Client: What surface of the target does this antibody cover?

Consultant: The target is a NIPSNAP domain-containing protein, and the antibody Fv sits across a largely hydrophobic helix face, the adjoining loop and strand, and some acidic residues at the edges. The structures, and whether each edit raises or lowers binding, come from computation and have not been checked by experiment.

Client: Here are the sequences, numbered sequentially along each chain, without an antibody numbering scheme.

Target: MTSQLRIYTMKPGAMEPFVALWREHVVPARAVYGFGVTGSWTTPDGAEFVWVVEFDGDLAAFEAADKAYYDSPERAALPTSPAEYIASMDLRMLAPVA

Starting antibody: VH: QVQLVQSGAEVKKPGSSVKVSCKASGYISSNRLFHWVRQAPGQGLEWIGYIILNFGIIEYNQKFKDKATITADESTNTAYMELSSLRSEDTAVYYCARLSFPSSYWGQGTLVTVSS VL: DIQMTQSPSTLSASVGDRVTITCSASSSISYVHWYQQKPGKAPKLLIYTTDNLKSGVPARFSGSGSGTEFTLTISSLQPDDFATYYCHQLSISSSTFGQGTKVEVK

Predicted structure:
């Protein structure tokens, strides 16, 4: 299992339309390419969207699936670019704590 | 490690309905995507639809939109498919599957026979 | 709606033969997956994302293609390879299998 933490600082007013895009388009597209969502949250001030993607494989398998997803027609066909909503991103690979 | 166990074979009369279950056990990734696929005797594979259990997101093959109803119980990792208004041409083996490549897990299949 | 058409529908072959099965999509797609199915059994994944061999599948199986045309190849047919083969397209909104290719003893 390989997991990635994704922290998005949202532009003003962007959280609600971003979550709608994410739930309707990003979640199913990730699922088709083998990713799961371990969890999703907002911070109490409403400024950040936080989620964890997971892939049932090692880092190399995760990276291959991630490339397939980002190169996909499904990702290219999103009705709105996520970049319109996101001010900045912090993406971190995770290791499990046994 | 993952097992998909489906409910047993059913014999039904035309016009009735049937509900097939698919329970996932063993280690299950956070990808909760379940597909339903049917295979009529001597025929090929036909995709019916999918559900993403933890989001309740469902997609149907347009052909089956008025025939099949896909539901789930997230707490038991169980997907369900109900077939309504059964006809003899609905006689098939119905599979559930988890197709999150490279992972591919299939249930054992549920034979639904529709005869008068 | 993407239609997937396999050719041939039935193929008679002998052990040791090179077998080629084609799959044509009605419009351009990124990837196909290939399955083997034996009577009374669920399908088994052989090739995913066009050309990636599933772990534990013999190296005599390979996949290739792009756009609308995709190929499964068995370099030297073995007795265990007499089965039906399906190509598969999967997207967010649809999933389509080819009609299948039965590989049978000549």
């Amino acid at each position: 299992m390989t997991s990635q933490l994704r922290i998005y600082t949202m532009k003003p007013g962007a959280m609600e339309p971003f979550v709608a895009l994410w739930r309707e388009h990003v979640v199913p597209a990730r699922a088709v390419y083998g990713f799961g969502v371990t969890g999703s949250w907002t911070t109490p001030d409403g400024a950040e969207f936080v989620w964890v993607v997971e892939f049932d494989g090692d880092l190399a398998a995760f990276e291959a699936a991630d490339k397939a997803y980002y190169d996909s027609p499904e990702r290219a066909a999103l009705p709105t670019s996520p970049a319109e909503y996101i001010a900045s991103m912090d993406l971190r690979m995770l290791a499990p704590v046994a | 490690q993952v097992q998909l166990v489906q409910s047993g074979a059913e014999v039904k009369k035309p016009g009735s309905s049937v509900k097939v279950s698919c329970k996932a056990s063993g280690y299950i990734s956070s990808n909760r995507l379940f597909h339903w696929v049917r295979q009529a005797p001597g025929q090929g594979l036909e995709w019916i639809g999918y559900i993403i259990l933890n989001f309740g997101i469902i997609e149907y093959n347009q052909k089956f939109k008025d025939k099949a109803t896909i539901t789930a119980d997230e707490s038991t990792n169980t997907a369900y498919m109900e077939l309504s208004s059964l006809r003899s041409e609905d006689t098939a083996v119905y599979y559930c599957a988890r197709l999150s490549f490279p992972s591919s897990y299939w249930g054992q299949g549920t034979l639904v026979t529709v005869s008068s | 709606d993407i239609q997937m058409t396999q050719s041939p529908s039935t193929l008679s072959a002998s052990v040791g033969d090179r077998v080629t099965i084609t799959c044509s999509a009605s419009s351009s797609i990124s990837y196909v997956h290939w399955y083997q199915q034996k009577p009374g059994k669920a399908p088994k994944l052989l090739i995913y994302t066009t050309d990636n061999l599933k772990s534990g599948v013999p190296a005599r199986f390979s996949g290739s293609g792009s756009g609308t045309e995709f190929t499964l190849t068995i370099s030297s047919l073995q007795p265990d390879d007499f089965a039906t083969y399906y190509c598969h397209q999967l997207s967010i909104s649809s999933s389509t299998f080819g009609q299948g290719t039965k590989v049978e003893v000549k």

What does heavy-chain N31Y do in the first round?

Consultant: It is expected to hurt badly. Heavy-chain Asn31, in CDR-H1, hydrogen-bonds to the backbone of target Ala31 and Phe35 and rests against Phe35. The tyrosine variant cannot be placed reliably, so its contacts are unknown, but a large ring may not fit so close to the target backbone.

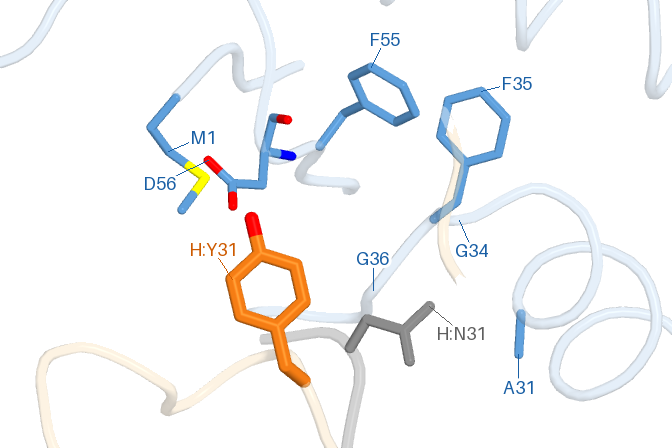
Heavy-chain N31Y, with the old side chain gray, the new one orange, and target residues including Ala31 and Phe35 blue. Throughout, dashed lines are the polar contacts of just the one model drawn; the text follows the consensus of the predictions, so the two can differ.

Client: What about heavy-chain N31L with S100E?

Consultant: The pair is predicted to be deleterious. Leucine touches target Val37 but lacks the amide for asparagine's hydrogen bonds. In CDR-H3, serine grazes target Ala31 and Gly34, whereas glutamate finds no lasting partner. Either edit could be responsible.

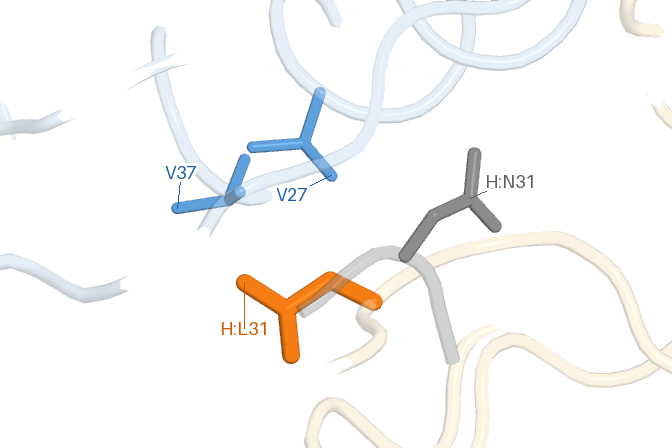
Heavy-chain N31L near target Val27 and Val37, with the old binder laid onto the new pose.

Client: And heavy-chain S29G with L33V?

Consultant: These are expected to hurt. Heavy-chain position 29 only brushes target Met1 and Glu54 with either residue. Heavy-chain Leu33 covers Ala31 and Val32 on the target helix, while the shorter valine keeps just Ala31. Heavy-chain Phe55 also loses target Arg23 and Val37, so thinner packing is a plausible cause.

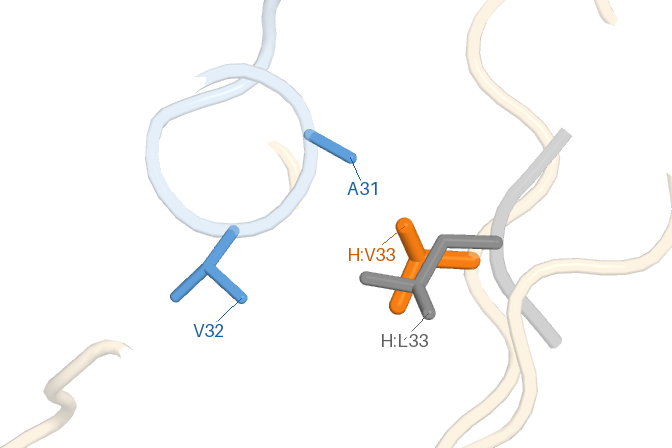
Heavy-chain L33V beside target Ala31 and Val32.

Client: How do heavy-chain F55A and S100H fare?

Consultant: They are predicted to be strongly deleterious. Heavy-chain Phe55, in CDR-H2, nestles among target Trp22, Arg23, Val27 and Val37, and its backbone hydrogen-bonds to Arg23. Alanine keeps none of this. Histidine settles against target Gly34, but that probably cannot repay an uncovered hydrophobic patch.

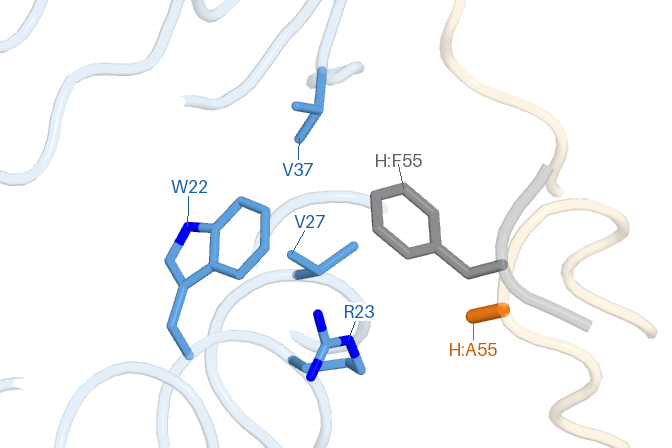
Heavy-chain F55A with target Trp22, Arg23, Val27 and Val37.

Client: What of heavy-chain F55I with light-chain S91Y?

Consultant: This combination is expected to hurt greatly. It replaces that well-packed ring and a CDR-L3 serine that skims target Val32 and Glu74. No trustworthy bound arrangement emerges, so contacts cannot show which edit is at fault.

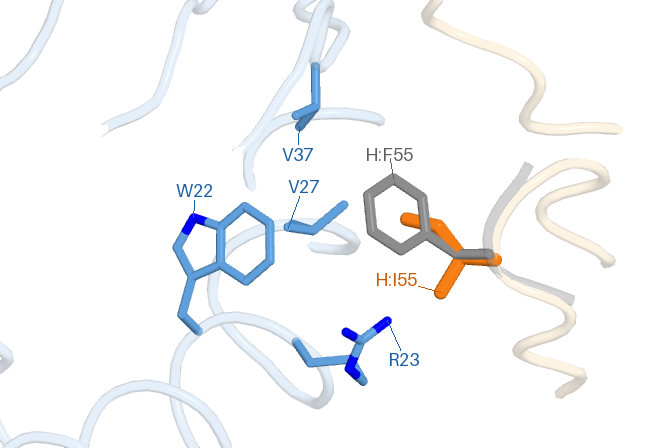
Heavy-chain F55I with target Trp22, Arg23, Val27 and Val37.

Client: And heavy-chain Y50N alone?

Consultant: It is predicted to be deleterious. The tyrosine only grazes target Pro28, and asparagine makes no stable contact. Light-chain Leu90 also comes away from target Val32, suggesting that the ring supports neighbouring parts of the binding site.

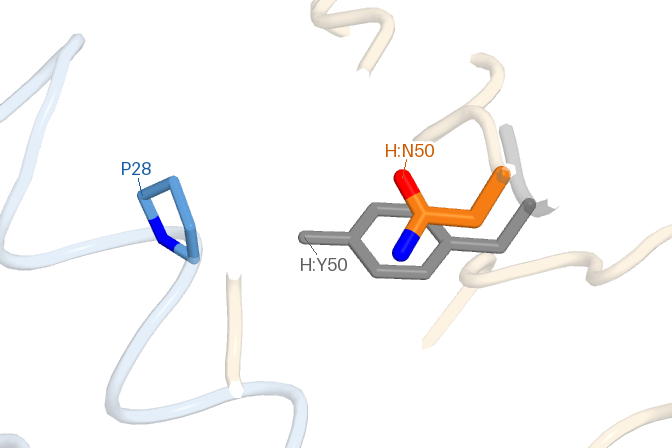
Heavy-chain Y50N near target Pro28.

Client: What happens with heavy-chain N54K?

Consultant: It is expected to help, and it joins the parent sequence. This CDR-H2 asparagine lightly touches target Val37, and lysine brushes Thr38 as well. The larger shift is in CDR-H1. Heavy-chain Asn31 gives up its hydrogen bond to target Ala31, bonds to the Val37 backbone and lies against Gly36 and Val37, while heavy-chain Ser30 loses target Gly36 and Glu54. The benefit may come from this reseating along the strand.

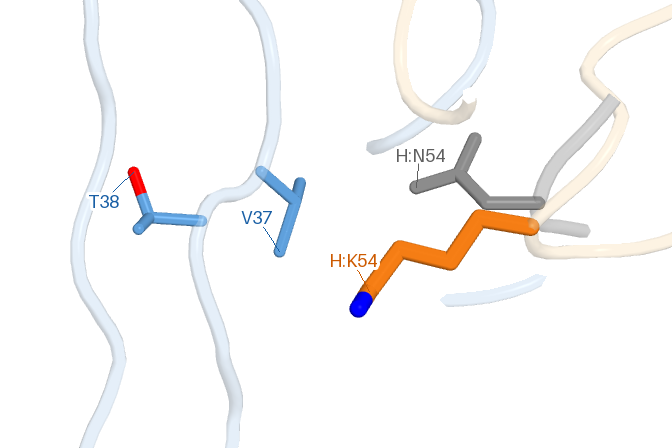
Heavy-chain N54K beside target Val37 and Thr38.

Client: On that parent sequence, what does heavy-chain I52R do?

Consultant: The prediction is strongly deleterious. Heavy-chain Ile52 sits against target Pro28, and the arginine variant has no dependable placement. A long, charged side chain probably suits this nonpolar stretch of helix poorly.

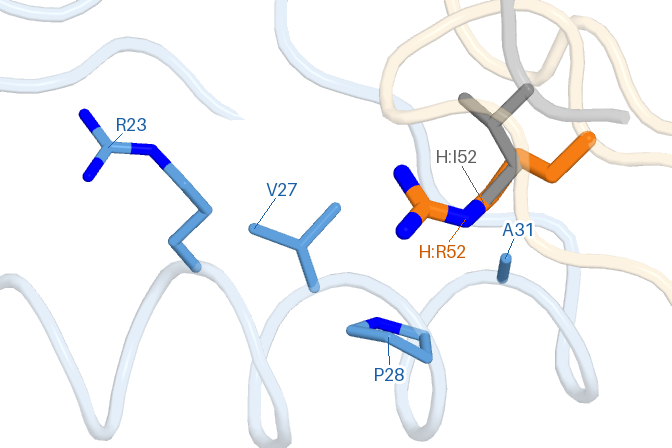
Heavy-chain I52R with target Arg23, Val27, Pro28 and Ala31.

Client: How about heavy-chain R32G with light-chain S91A?

Consultant: Together they are expected to hurt severely. In the parent sequence, heavy-chain Arg32 lies along target Phe35, Gly36 and Glu54 and forms a salt bridge with Glu54. Glycine loses all of that, and its CDR-H1 neighbours lose packing too. The light-chain alanine skims target Val32 and Glu74 as serine does, so the missing arginine is the likelier cause.

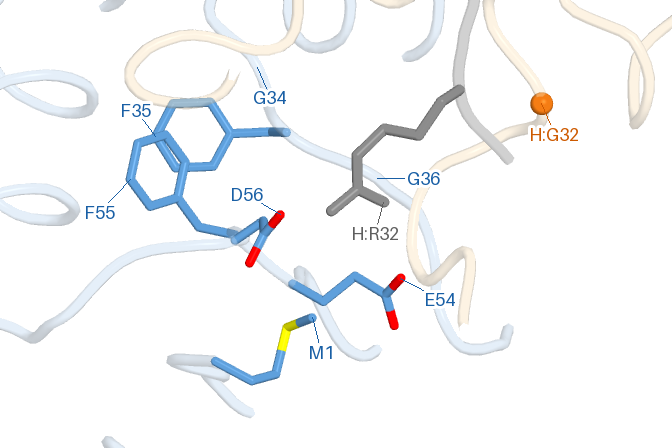
Heavy-chain R32G with target residues including Phe35, Gly36, Glu54 and Asp56.

Client: And heavy-chain P102V with light-chain S91G?

Consultant: That round is predicted to be deleterious. Heavy-chain Pro102, in CDR-H3, meets target Phe55 and Asp56, while valine retains only Phe55. The light-chain glycine keeps serine's faint contacts. Both edits could loosen their loops, though their effects cannot be separated.

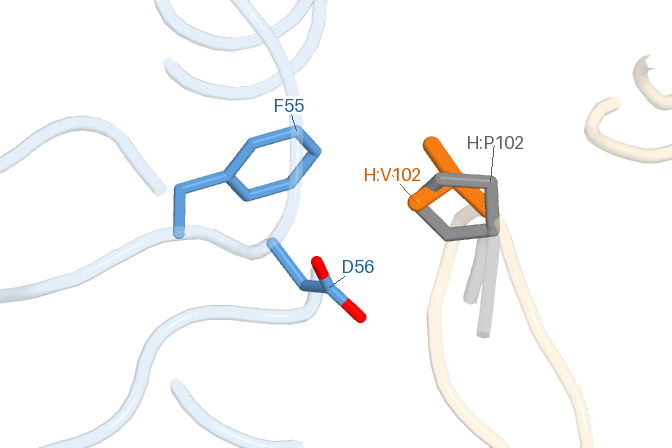
Heavy-chain P102V beside target Phe55 and Asp56.

Client: What does heavy-chain F55L do by itself?

Consultant: It is expected to hurt a great deal. Leucine holds target Val27 but gives up Trp22, Arg23 and Val37. Because this edit stands alone, it suggests that hydrophobicity is not enough and that the patch needs the breadth of an aromatic ring.

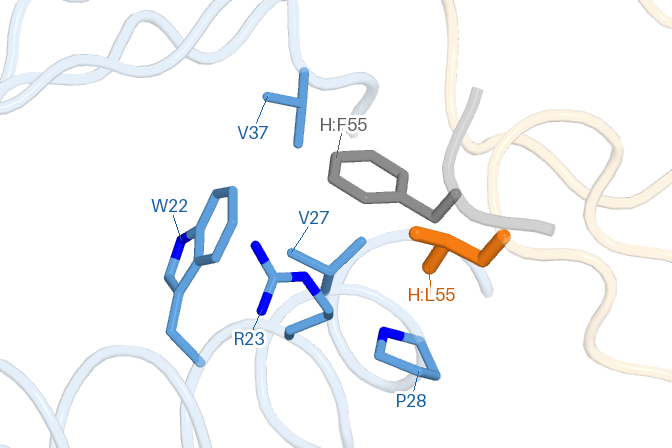
Heavy-chain F55L with target Trp22, Arg23, Val27, Pro28 and Val37.

Client: What about heavy-chain I52P with K54D?

Consultant: They are predicted to be highly deleterious. Proline loses isoleucine's hold on target Pro28, and aspartate loses lysine's light touch on target Val37 and Thr38. Heavy-chain Phe55 and Ile57 also shed contacts, so the proline, the charge reversal or both may disturb CDR-H2.

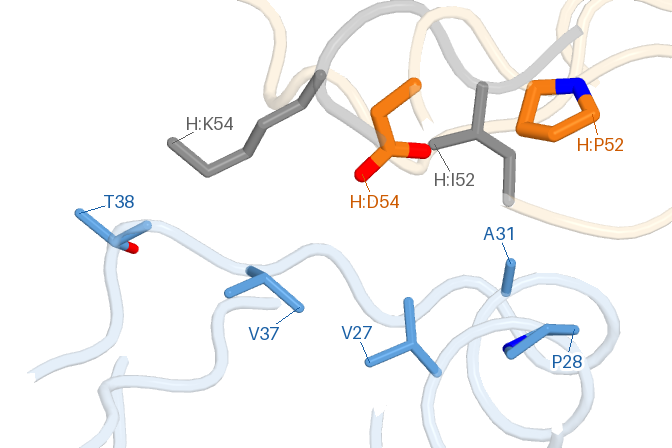
Heavy-chain I52P and K54D with target Val27, Pro28, Ala31, Val37 and Thr38.

Client: And heavy-chain L33W?

Consultant: This edit is expected to hurt sharply. Tryptophan covers target Ala31 and Val32 just as leucine does, but heavy-chain Arg32 loses its packing against target Phe35, Gly36 and Glu54. The extra bulk seems to keep its own contacts at its neighbour's expense.

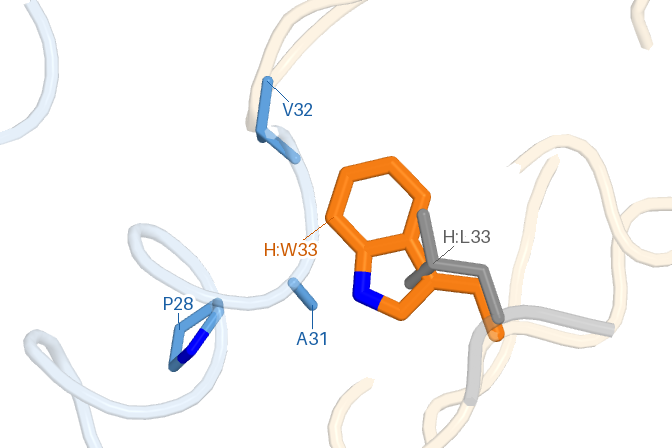
Heavy-chain L33W beside target Pro28, Ala31 and Val32.

Client: How does heavy-chain F101Y with light-chain I29V turn out?

Consultant: The pair is predicted to be beneficial, and both edits enter the parent sequence. The CDR-H3 phenylalanine grazes target Gly34 and Phe55, and tyrosine also brushes target Tyr33. Light-chain position 29 has no persistent contact either way, but adjacent Ser30 gains a hydrogen bond to target Tyr33. That bond may contribute, although some packing against target Glu54 and Asp56 is lost, and neither edit can be credited alone.

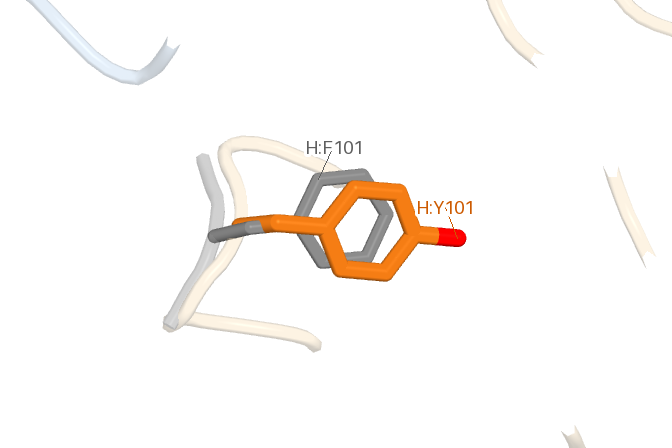
Heavy-chain F101Y, with no target residue close enough to be drawn.

Client: What of heavy-chain N31S with P102A?

Consultant: They are predicted to be neutral, so the parent sequence stays. Serine preserves asparagine's packing against target Gly36 and Val37 and its bond to the Val37 backbone, though not a bond to Glu54. Alanine loses proline's contact with target Phe55, while heavy-chain Tyr101 gains target Tyr33 and Ala65. Gains and losses may roughly cancel.

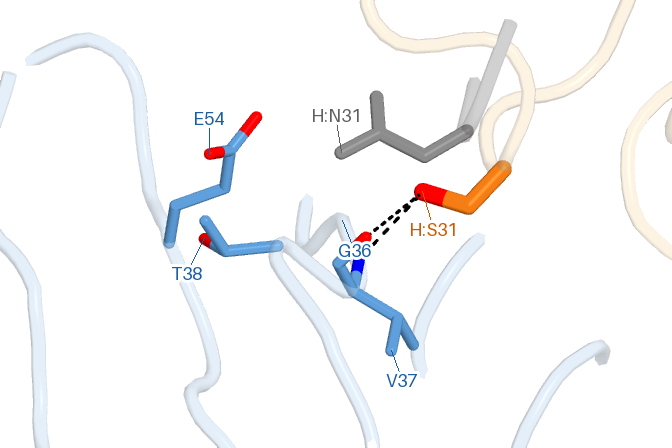
Heavy-chain N31S with target Gly36, Val37, Thr38 and Glu54.

Client: And heavy-chain N31L with light-chain Y31V?

Consultant: These are expected to hurt badly. Leucine cannot supply asparagine's side-chain hydrogen bonds, and valine removes a CDR-L1 ring that rests on target Tyr33 and Ala68. Both losses could matter, but the variant's placement is too uncertain to read new contacts.

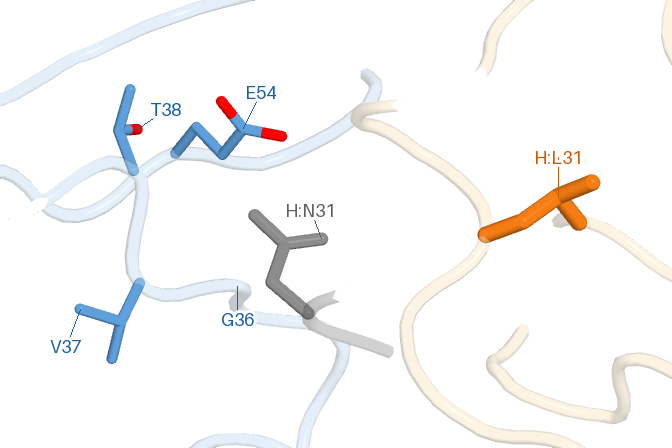
Heavy-chain N31L with target Gly36, Val37, Thr38 and Glu54, the variant laid onto the earlier design's pose.

Client: What do heavy-chain Y27Q and P102N do?

Consultant: They are expected to help, and both are kept. The CDR-H1 tyrosine only skims target Met1 and Glu54, and glutamine has no regular partner. Asparagine trades proline's packing against target Phe55 for a hydrogen bond to the target Asp56 backbone. Heavy-chain Ser103 loses its bond to Asp56, but heavy-chain Tyr101 settles onto target Tyr33, Phe55 and Ala65. A better-seated CDR-H3 is a plausible reason, though neither edit is isolated.

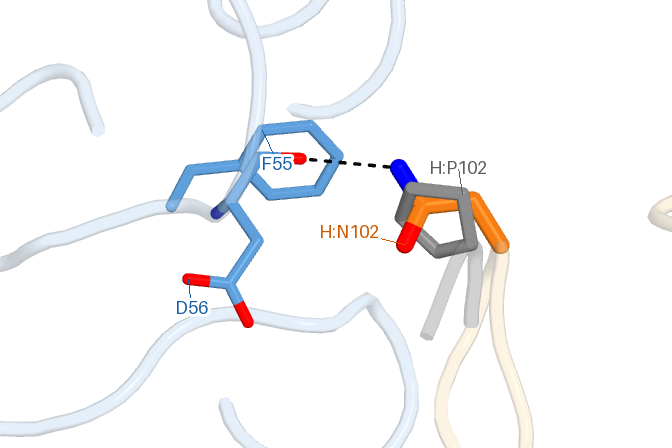
Heavy-chain P102N beside target Phe55 and Asp56.

Client: Which design comes out best overall?

Consultant: The one carrying heavy-chain Y27Q, N54K, F101Y and P102N with light-chain I29V. It is predicted to be far better than the starting antibody, and its interface is modelled with confidence.

Final antibody: VH: QVQLVQSGAEVKKPGSSVKVSCKASGQISSNRLFHWVRQAPGQGLEWIGYIILKFGIIEYNQKFKDKATITADESTNTAYMELSSLRSEDTAVYYCARLSYNSSYWGQGTLVTVSS VL: DIQMTQSPSTLSASVGDRVTITCSASSSVSYVHWYQQKPGKAPKLLIYTTDNLKSGVPARFSGSGSGTEFTLTISSLQPDDFATYYCHQLSISSSTFGQGTKVEVK

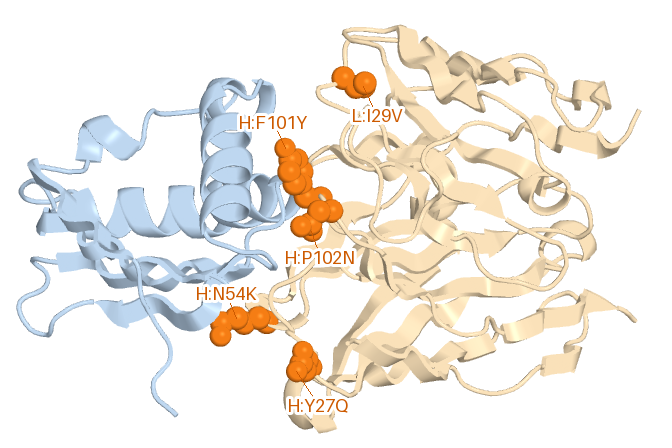
The whole final complex, with the target pale blue, the binder pale orange and the side chains that differ from the start as orange spheres.

Client: So what does this target want from a binder?

Consultant: Along the helix, the predictions favor closely fitted hydrophobic side chains. Heavy-chain Phe55 supplies a ring for target Trp22, Val27 and Val37, while heavy-chain Leu33, Ile52 and Ile57 cover target Ala31, Pro28 and Val27 respectively. Light-chain Leu90 and Ile92 extend that cover, though no edit probes them.

Along the strand and loops, they favor polar partners: a small hydrogen-bonding residue at heavy-chain 31 for the target Val37 backbone, and heavy-chain Arg32 for target Glu54 and Asp56, with heavy-chain Arg98 also pairing with Asp56. Heavy-chain Tyr101 and light-chain Ser30 and Tyr31 surround target Tyr33. Heavy-chain Lys54 is favored on its own, while Tyr101 and Asn102 are supported only as members of paired edits.

In the heavy chain, the predictions argue against losing the rings at 50 and 55, putting bulky or nonpolar residues at 31, enlarging 33 to tryptophan, placing arginine or proline at 52, and removing the arginine at 32.